# Mutants of a minibinder against a Neglectibacter Hpt domain-containing protein

Target, Hpt domain-containing protein from Neglectibacter: MDLKSCYTAFGGDYEEVLGRLYSEKLVKKFLLKFLEDKSFEAMVQAWKEGNGEEAFRMAHTLKGVCQNLGIARLGASGAKLSDLFRGGTIPPESGAVIAAAEEEYAQTRQAIETYRAETENL

Starting binder: SPEEEKEQFLAAVEAFRRGEGSGEQAQKIFSEGAKLFRDRLLSKEEIDAVIQFLREHRSPVSAMLYEILIEVLEEIKEEQ

Here is the predicted structure of the unmutated complex.
Amino acid sequence: MDLKSCYTAFGGDYEEVLGRLYSEKLVKKFLLKFLEDKSFEAMVQAWKEGNGEEAFRMAHTLKGVCQNLGIARLGASGAKLSDLFRGGTIPPESGAVIAAAEEEYAQTRQAIETYRAETENL
Amino acid sequence: SPEEEKEQFLAAVEAFRRGEGSGEQAQKIFSEGAKLFRDRLLSKEEIDAVIQFLREHRSPVSAMLYEILIEVLEEIKEEQ
């Protein structure tokens, strides 16, 4: 799996991020660092606790990270969740949006982990 | 002009610090910093100063975006 194929697997925009981040080396470096980002898990935890203000902050952070890394599909869900949680609210439809985002997040992590494993075994 | 482009870059760095580390401000820093460096309008020393500024103002809330930004600037600097 190459870097462009990894982006296809999680529904990202490789050409956009390559143009923004200067080089494929930088895209690879930061895509791998995404595996260390905790904003998705923190957002879900805050939502479970009914803490809409924290859920908003974490959704906003997730949106920003995904925007910068070209993780377009998950980033769109992050933006939607950020809007839903704005002002500290937790609307009833949040659970359905989170469920879809959990699947997108798992797909994103799996693609990145597969890419990492294949490049580290060369 | 070169001076206006550098001013916009420094304004984006300050806006990122002031505005809670938004992803949109980080995107501006990436694009404008890379362009200025490629065009020889930022020195390695000027990039180092921005990196040091970001390290000194890094917050736990937006730590990931700060780290992405610092690492992008480090990689841009190593291109030469």

All structures and outcomes described here were computed, and none was measured experimentally.

## Helices 2 and 4 opposite target Tyr22, Lys29 and Asn68

Of the starting design and its Arg38Tyr mutant, the better predicted binder was the starting design. Arg38, on binder helix 2, had rested against Tyr22 in a target loop. The mutant could not be placed reliably on the target, so no contacts explained the loss.

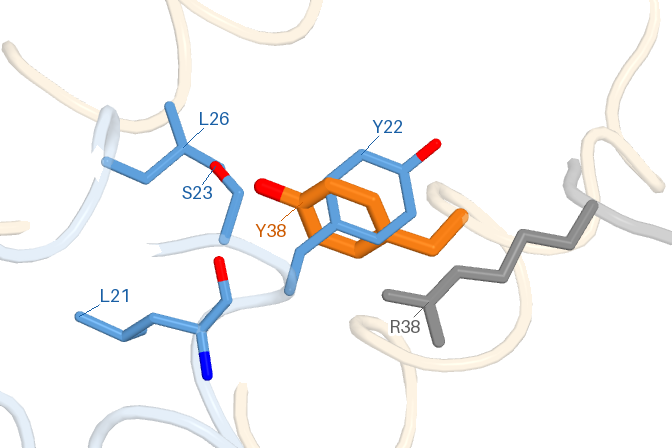
Arg38Tyr overlaid on the parent's pose near target Leu21, Tyr22, Ser23 and Leu26, with the old side chain gray, the new one orange and target residues blue. The close-ups each come from a single predicted structure, whose polar contacts are dashed; some don't hold up in repeat predictions, and the text doesn't count them.

The predicted outcome of Glu71Trp was a loss of binding. Glu71, on binder helix 4, had formed a salt bridge with target Lys29 and lain against target Phe30 and Lys33. The mutant's pose was uncertain, but a neutral indole cannot supply that charge pairing, which may account for the result.

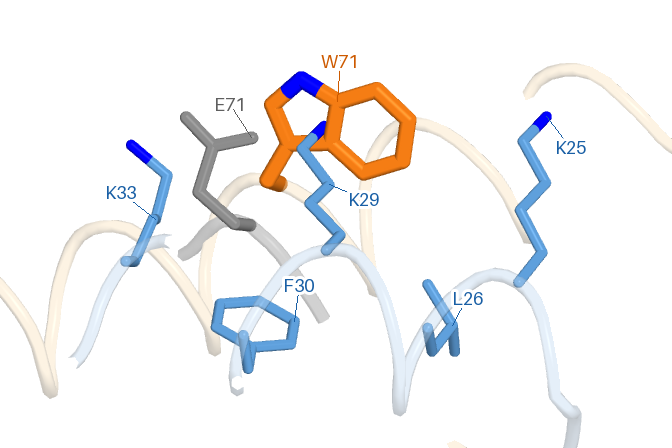
Glu71Trp overlaid on the parent's pose near target Lys29, Phe30 and Lys33.

Once Leu69Tyr was made, the modelled interaction was strengthened, and this mutant became the parent. Leu69, on helix 4, had made no lasting target contact, and the tyrosine only grazed target Asn68. Elsewhere, binder Leu65, Glu67 and Val72 gained packing against target Asn68, Phe30 and Leu21, respectively, while binder Gly23 and Gln27 lost hydrogen bonds to target Asn68 and Gln67, and Gln27 loosened from target Arg20. The benefit may therefore have come indirectly, from a better seating of helix 4.

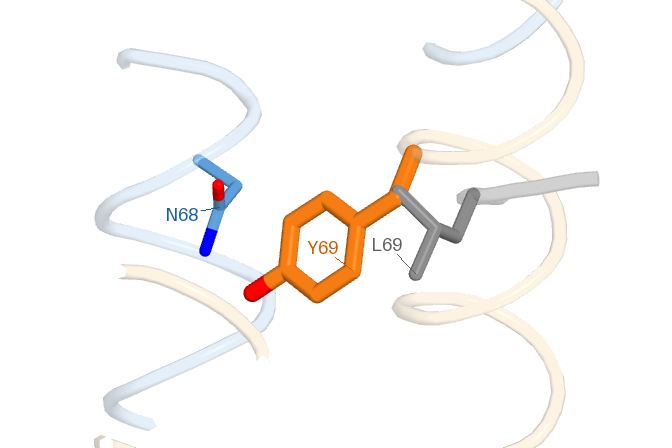
Leu69Tyr beside target Asn68.

With Glu71Arg, predicted binding got worse. Arginine kept the glutamate's contact with target Phe30 but lost the salt bridge to target Lys29. As with tryptophan, the missing negative charge was a likely cause, here perhaps compounded by repulsion from the lysine.

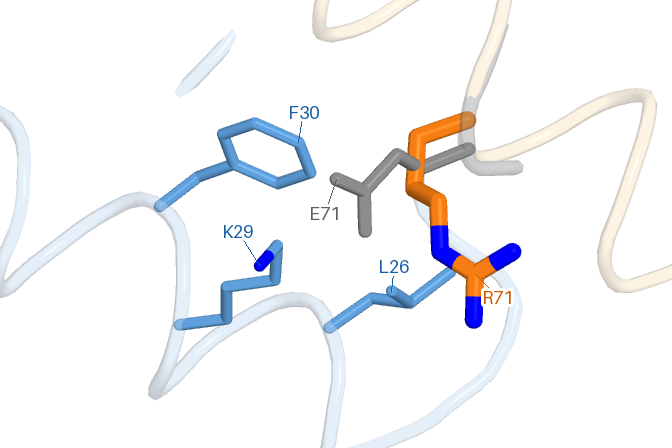
Glu71Arg near target Leu26, Lys29 and Phe30.

When Arg38Tyr was retried in the Tyr69 parent, the modelled complex seemed just as tightly bound, and arginine was retained. Both side chains lay against target Tyr22, as their flat guanidinium and phenol groups allow. The earlier penalty thus appeared to depend on the background.

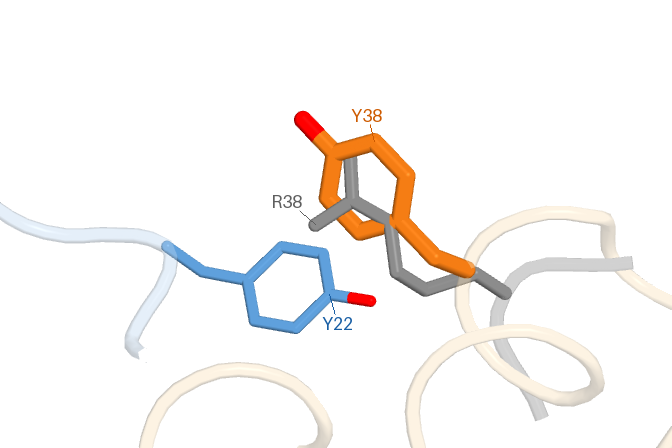
Arg38Tyr beside target Tyr22.

## Helix 1 and the faces toward target Phe30, Arg20 and Thr61

Neither the parent nor its Glu5Arg mutant was predicted to be the better binder, and the mutation was set aside. This helix 1 position had no persistent target contact with either charge, which probably explained its indifference.

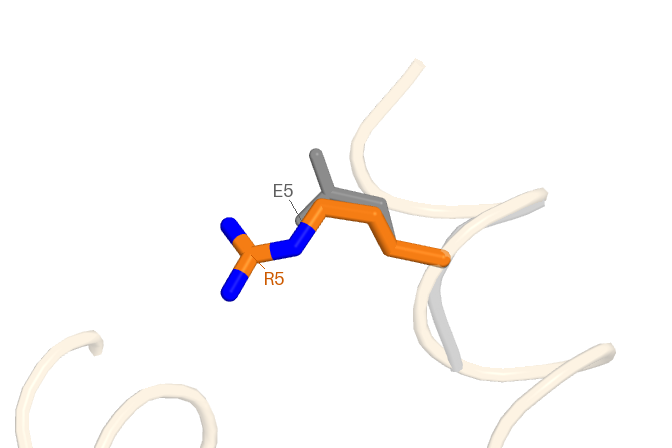
Glu5Arg with the parent overlaid on the mutant's pose, and no target residue near enough to be drawn.

Met64Phe produced no real change in predicted binding, and the parent was kept. On helix 4, methionine had touched target Lys33, Phe34 and Val65. Phenylalanine kept Lys33 and Val65 and exchanged Phe34 for target Phe30 and Leu69, suggesting that this largely nonpolar patch accepted either hydrophobic side chain.

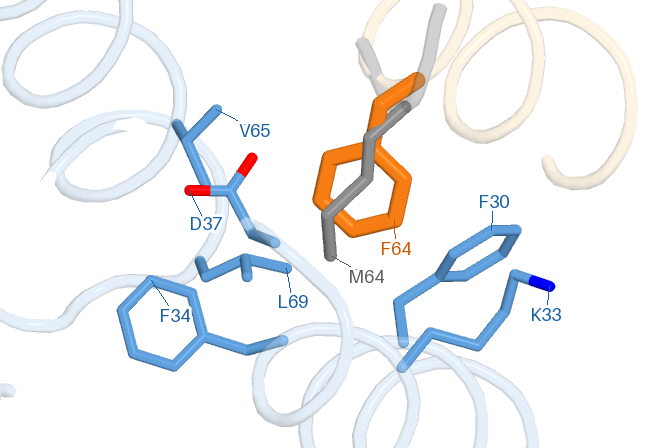
Met64Phe among target Phe30, Lys33, Phe34, Val65 and Leu69.

Once Phe30Asp was made on binder helix 2, the predicted interaction was undermined. The binder's phenylalanine had only brushed target Arg20, and no dependable pose emerged for the aspartate mutant. So faint a contact did not explain the loss, although replacing a large nonpolar group with a charge could have disturbed the binder's own packing.

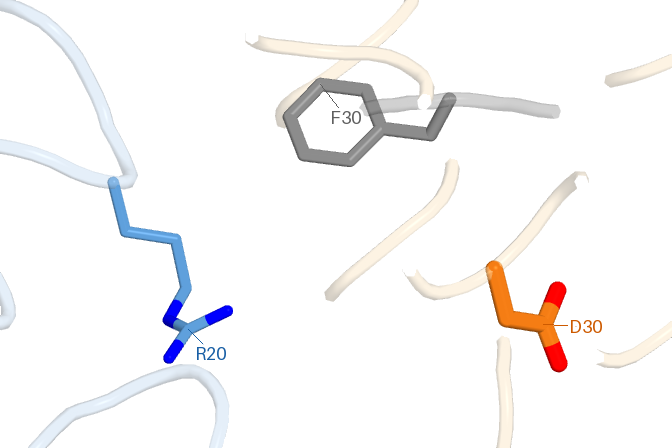
Binder Phe30Asp overlaid on the parent's pose near target Arg20.

For Gln27Asp + Val61Tyr + Tyr69Gln, predicted binding got worse. Asp27, on helix 2, lost the glutamine's faint contacts with target Arg20 and Asn68. In a binder loop, Val61 had skimmed target Met58 and Thr61, whereas Tyr61 lay against target Arg57 and Met58 and made a backbone hydrogen bond to Thr61. Gln69 grazed target Asn68 much as tyrosine had, and binder Glu67 left target Phe30. The added loop contacts brought no net benefit, and no single mutation could be blamed.

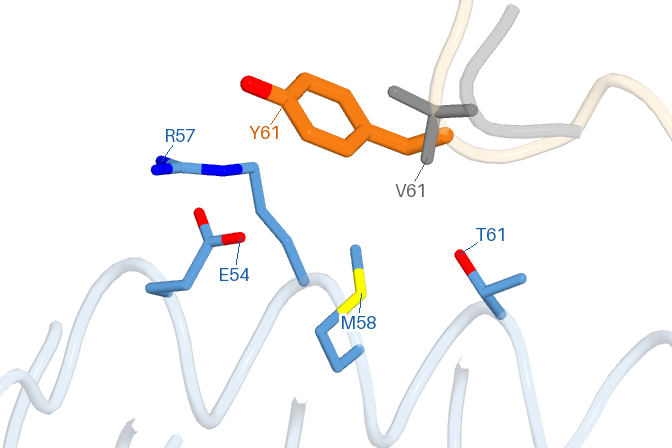
Val61Tyr near target Arg57, Met58 and Thr61.

## Helix 4 along target Leu21, Lys29, Phe30 and Val65

With Glu71Phe, the modelled complex seemed far more loosely bound. The parent's glutamate had paired with target Lys29 and touched target Phe30, while the mutant's placement was unreliable. Together with the tryptophan and arginine results, this suggested that the position needed its carboxylate, despite the aromatic neighbor.

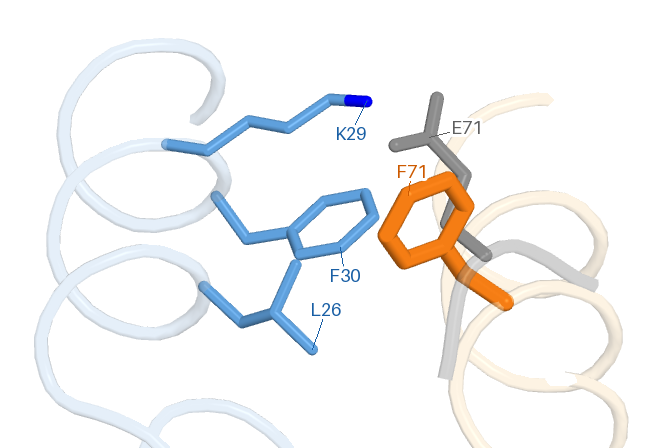
Glu71Phe near target Leu26, Lys29 and Phe30.

Between the parent and Gln27Ala + Leu65Phe + Glu67Gln, the better predicted binder was the parent. Ala27 gave up the glutamine's marginal contacts. On helix 4, Phe65 kept the leucine's packing against target Gly64 and Val65 but not Asn68, and neutral Gln67 lost both the contact with target Phe30 and a salt bridge to target Lys33. Binder Met64 and Ile68 also parted from target Phe34 and Leu69, respectively. Any of these losses could have contributed.

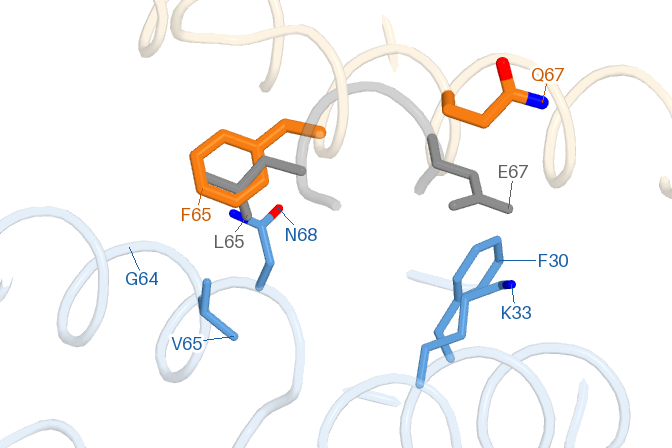
Leu65Phe + Glu67Gln near target Phe30, Lys33, Gly64, Val65 and Asn68.

The outcome of Ile68Leu was a predicted gain in binding, and it was carried forward. Isoleucine, on helix 4, had contacted target Phe30 and Leu69. Leucine contacted target Leu21 and Phe30, while binder Met64 lost touch with target Phe34. Leucine branches farther from the backbone and favors helices, so it may have fitted this hydrophobic surface better at the same size.

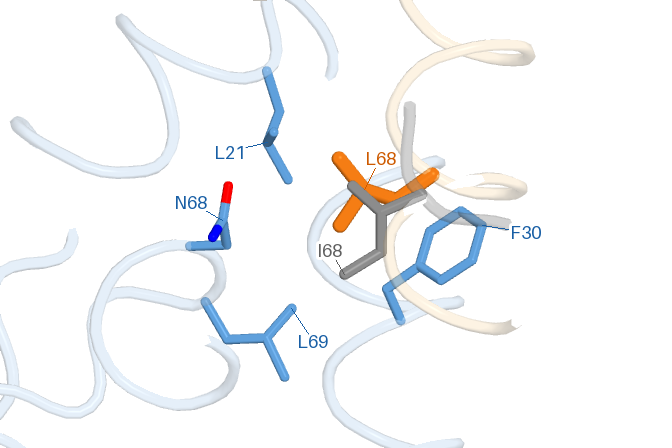
Ile68Leu among target Leu21, Phe30, Asn68 and Leu69.

After Glu67Asp, the predicted interaction was preserved as in the new parent, which kept its glutamate. Both acids lay against target Phe30, so a shorter side chain with the same charge appeared sufficient.

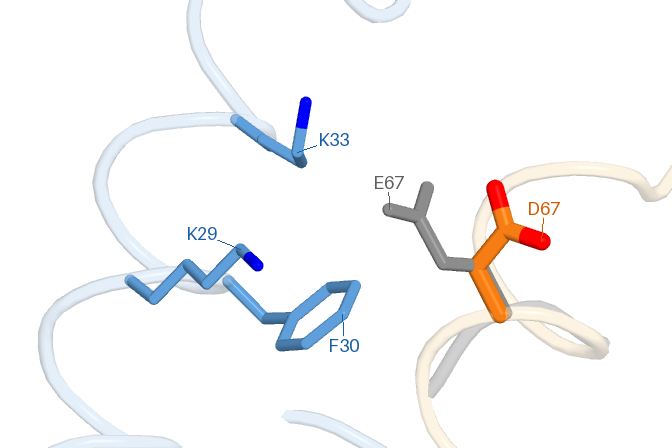
Glu67Asp near target Lys29, Phe30 and Lys33.

## Helices 2 and 4 around target Leu21, Tyr22 and Leu26

With Val72Tyr, predicted binding got much worse. Valine, on helix 4, had nestled against target Leu21, Tyr22 and Leu26, but tyrosine kept only Leu26, and the binder shifted. Binder Glu75 gained a salt bridge to target Lys29, while binder Ala34, Glu67 and Leu68 came away from target Tyr22, Phe30 and Leu21, respectively. The ring was probably too large for the site.

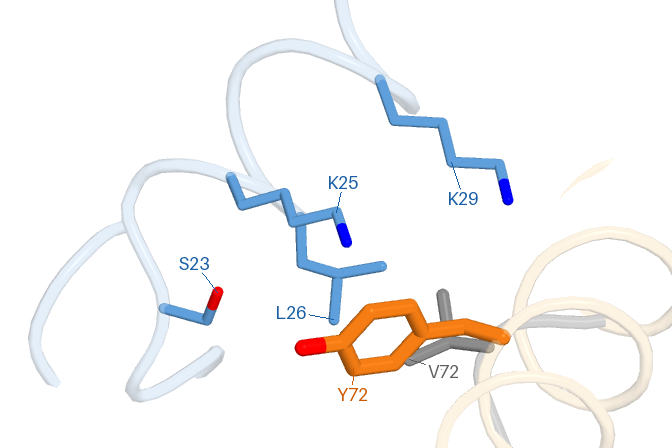
Val72Tyr near target Ser23, Lys25, Leu26 and Lys29, with the parent overlaid on the mutant's pose.

With Lys35Ile, the modelled complex seemed more loosely bound. The helix 2 lysine had lightly touched target Tyr22, and isoleucine made no stable contact. Binder Ala34 and Arg38 also lost Tyr22, although binder Val61, Glu71 and Glu75 gained packing against target Met58, Lys29 and Tyr22, respectively. The release of helix 2 from Tyr22 may have outweighed those gains.

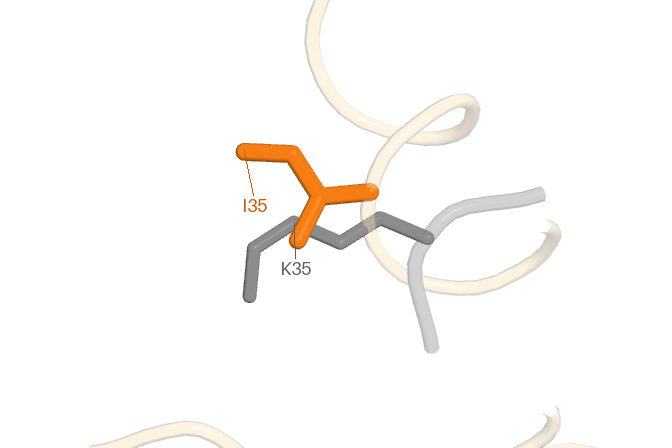
Lys35Ile with the parent overlaid on the mutant's pose, and no target residue near enough to be drawn.

Of the parent and Met64Phe + Val72Thr + Glu75Asn, the better predicted binder was the mutant, which became the parent. Phe64 added target Leu69 to the methionine's contacts with target Phe30, Lys33 and Val65. Thr72, similar in size to valine, kept target Leu21 but lost Tyr22 and Leu26. Asn75, farther along helix 4, stayed against target Leu26 without the glutamate's hydrogen bond to target Ser23. Binder Phe30 also settled against target Arg20, and binder Leu68 reached target Leu69. Fuller hydrophobic packing may have helped, but Met64Phe alone had been neutral in an earlier parent, and the gain could not be assigned to one mutation.

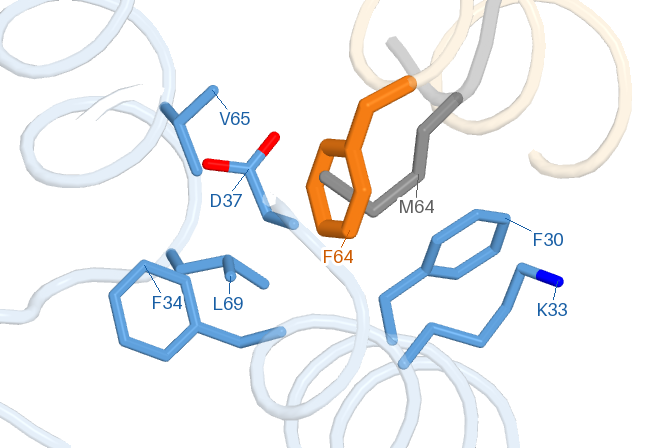
Met64Phe beside target Phe30, Lys33, Phe34, Val65 and Leu69.

The outcome of Arg18Asn + Arg38Tyr + Ala49Glu was no real change in predicted binding, and the parent was retained. Binder positions 18 and 49, on helices 1 and 3, made no sustained target contact before or after. Tyr38 again took over the arginine's place against target Tyr22, consistent with the unchanged result.

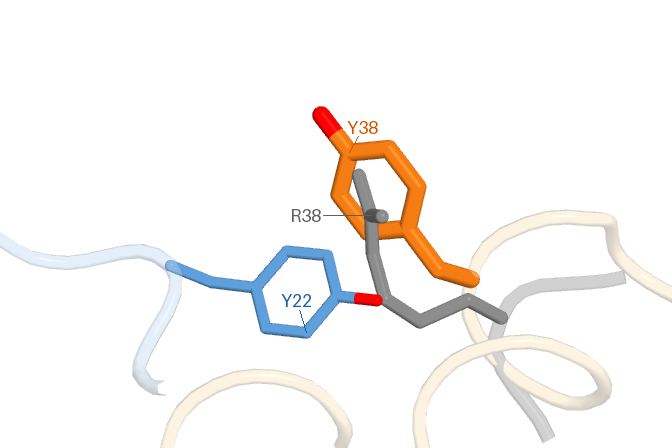
Arg38Tyr beside target Tyr22.

## The interface as a whole

The best design carried Met64Phe + Ile68Leu + Leu69Tyr + Val72Thr + Glu75Asn. It had a confidently modelled interface and was predicted to bind far better than the starting design.

Its sequence: SPEEEKEQFLAAVEAFRRGEGSGEQAQKIFSEGAKLFRDRLLSKEEIDAVIQFLREHRSPVSAFLYELYIETLENIKEEQ

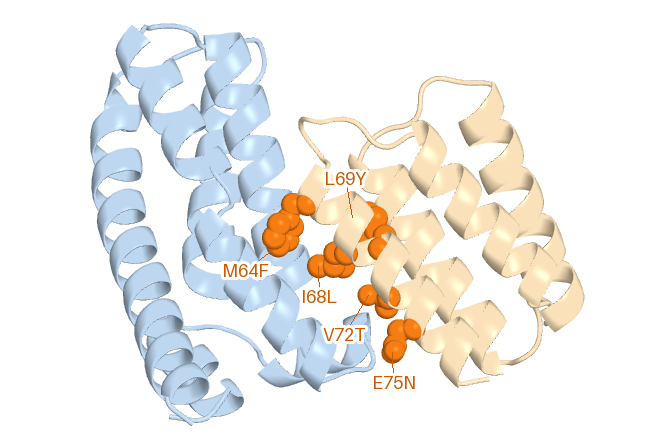
The final complex, with the target pale blue, the binder pale orange and side chains that differ from the start shown as orange spheres.

The predictions favored an interface carried mainly by binder helix 4, with hydrophobic residues at 64, 65 and 68 covering target Leu21, Phe30, Val65 and Leu69. Leucine was preferred to isoleucine at 68, and methionine or phenylalanine served at 64. Binder Tyr69, preferred to leucine, ultimately packed against and hydrogen-bonded to target Asn68. Acidic side chains suited the neighboring lysines, with binder Glu71 paired with target Lys29 and binder Glu67, where aspartate was also tolerated, with target Lys33. Position 72 suited a small residue, valine or threonine, against target Leu21. Binder Ala34, Arg38 and Ile76 lay around target Tyr22, and binder Asn75 met target Leu26.

The predictions disfavored aromatic or positive residues at binder position 71, a bulky ring at 72, aspartate in place of binder Phe30, and isoleucine in place of binder Lys35.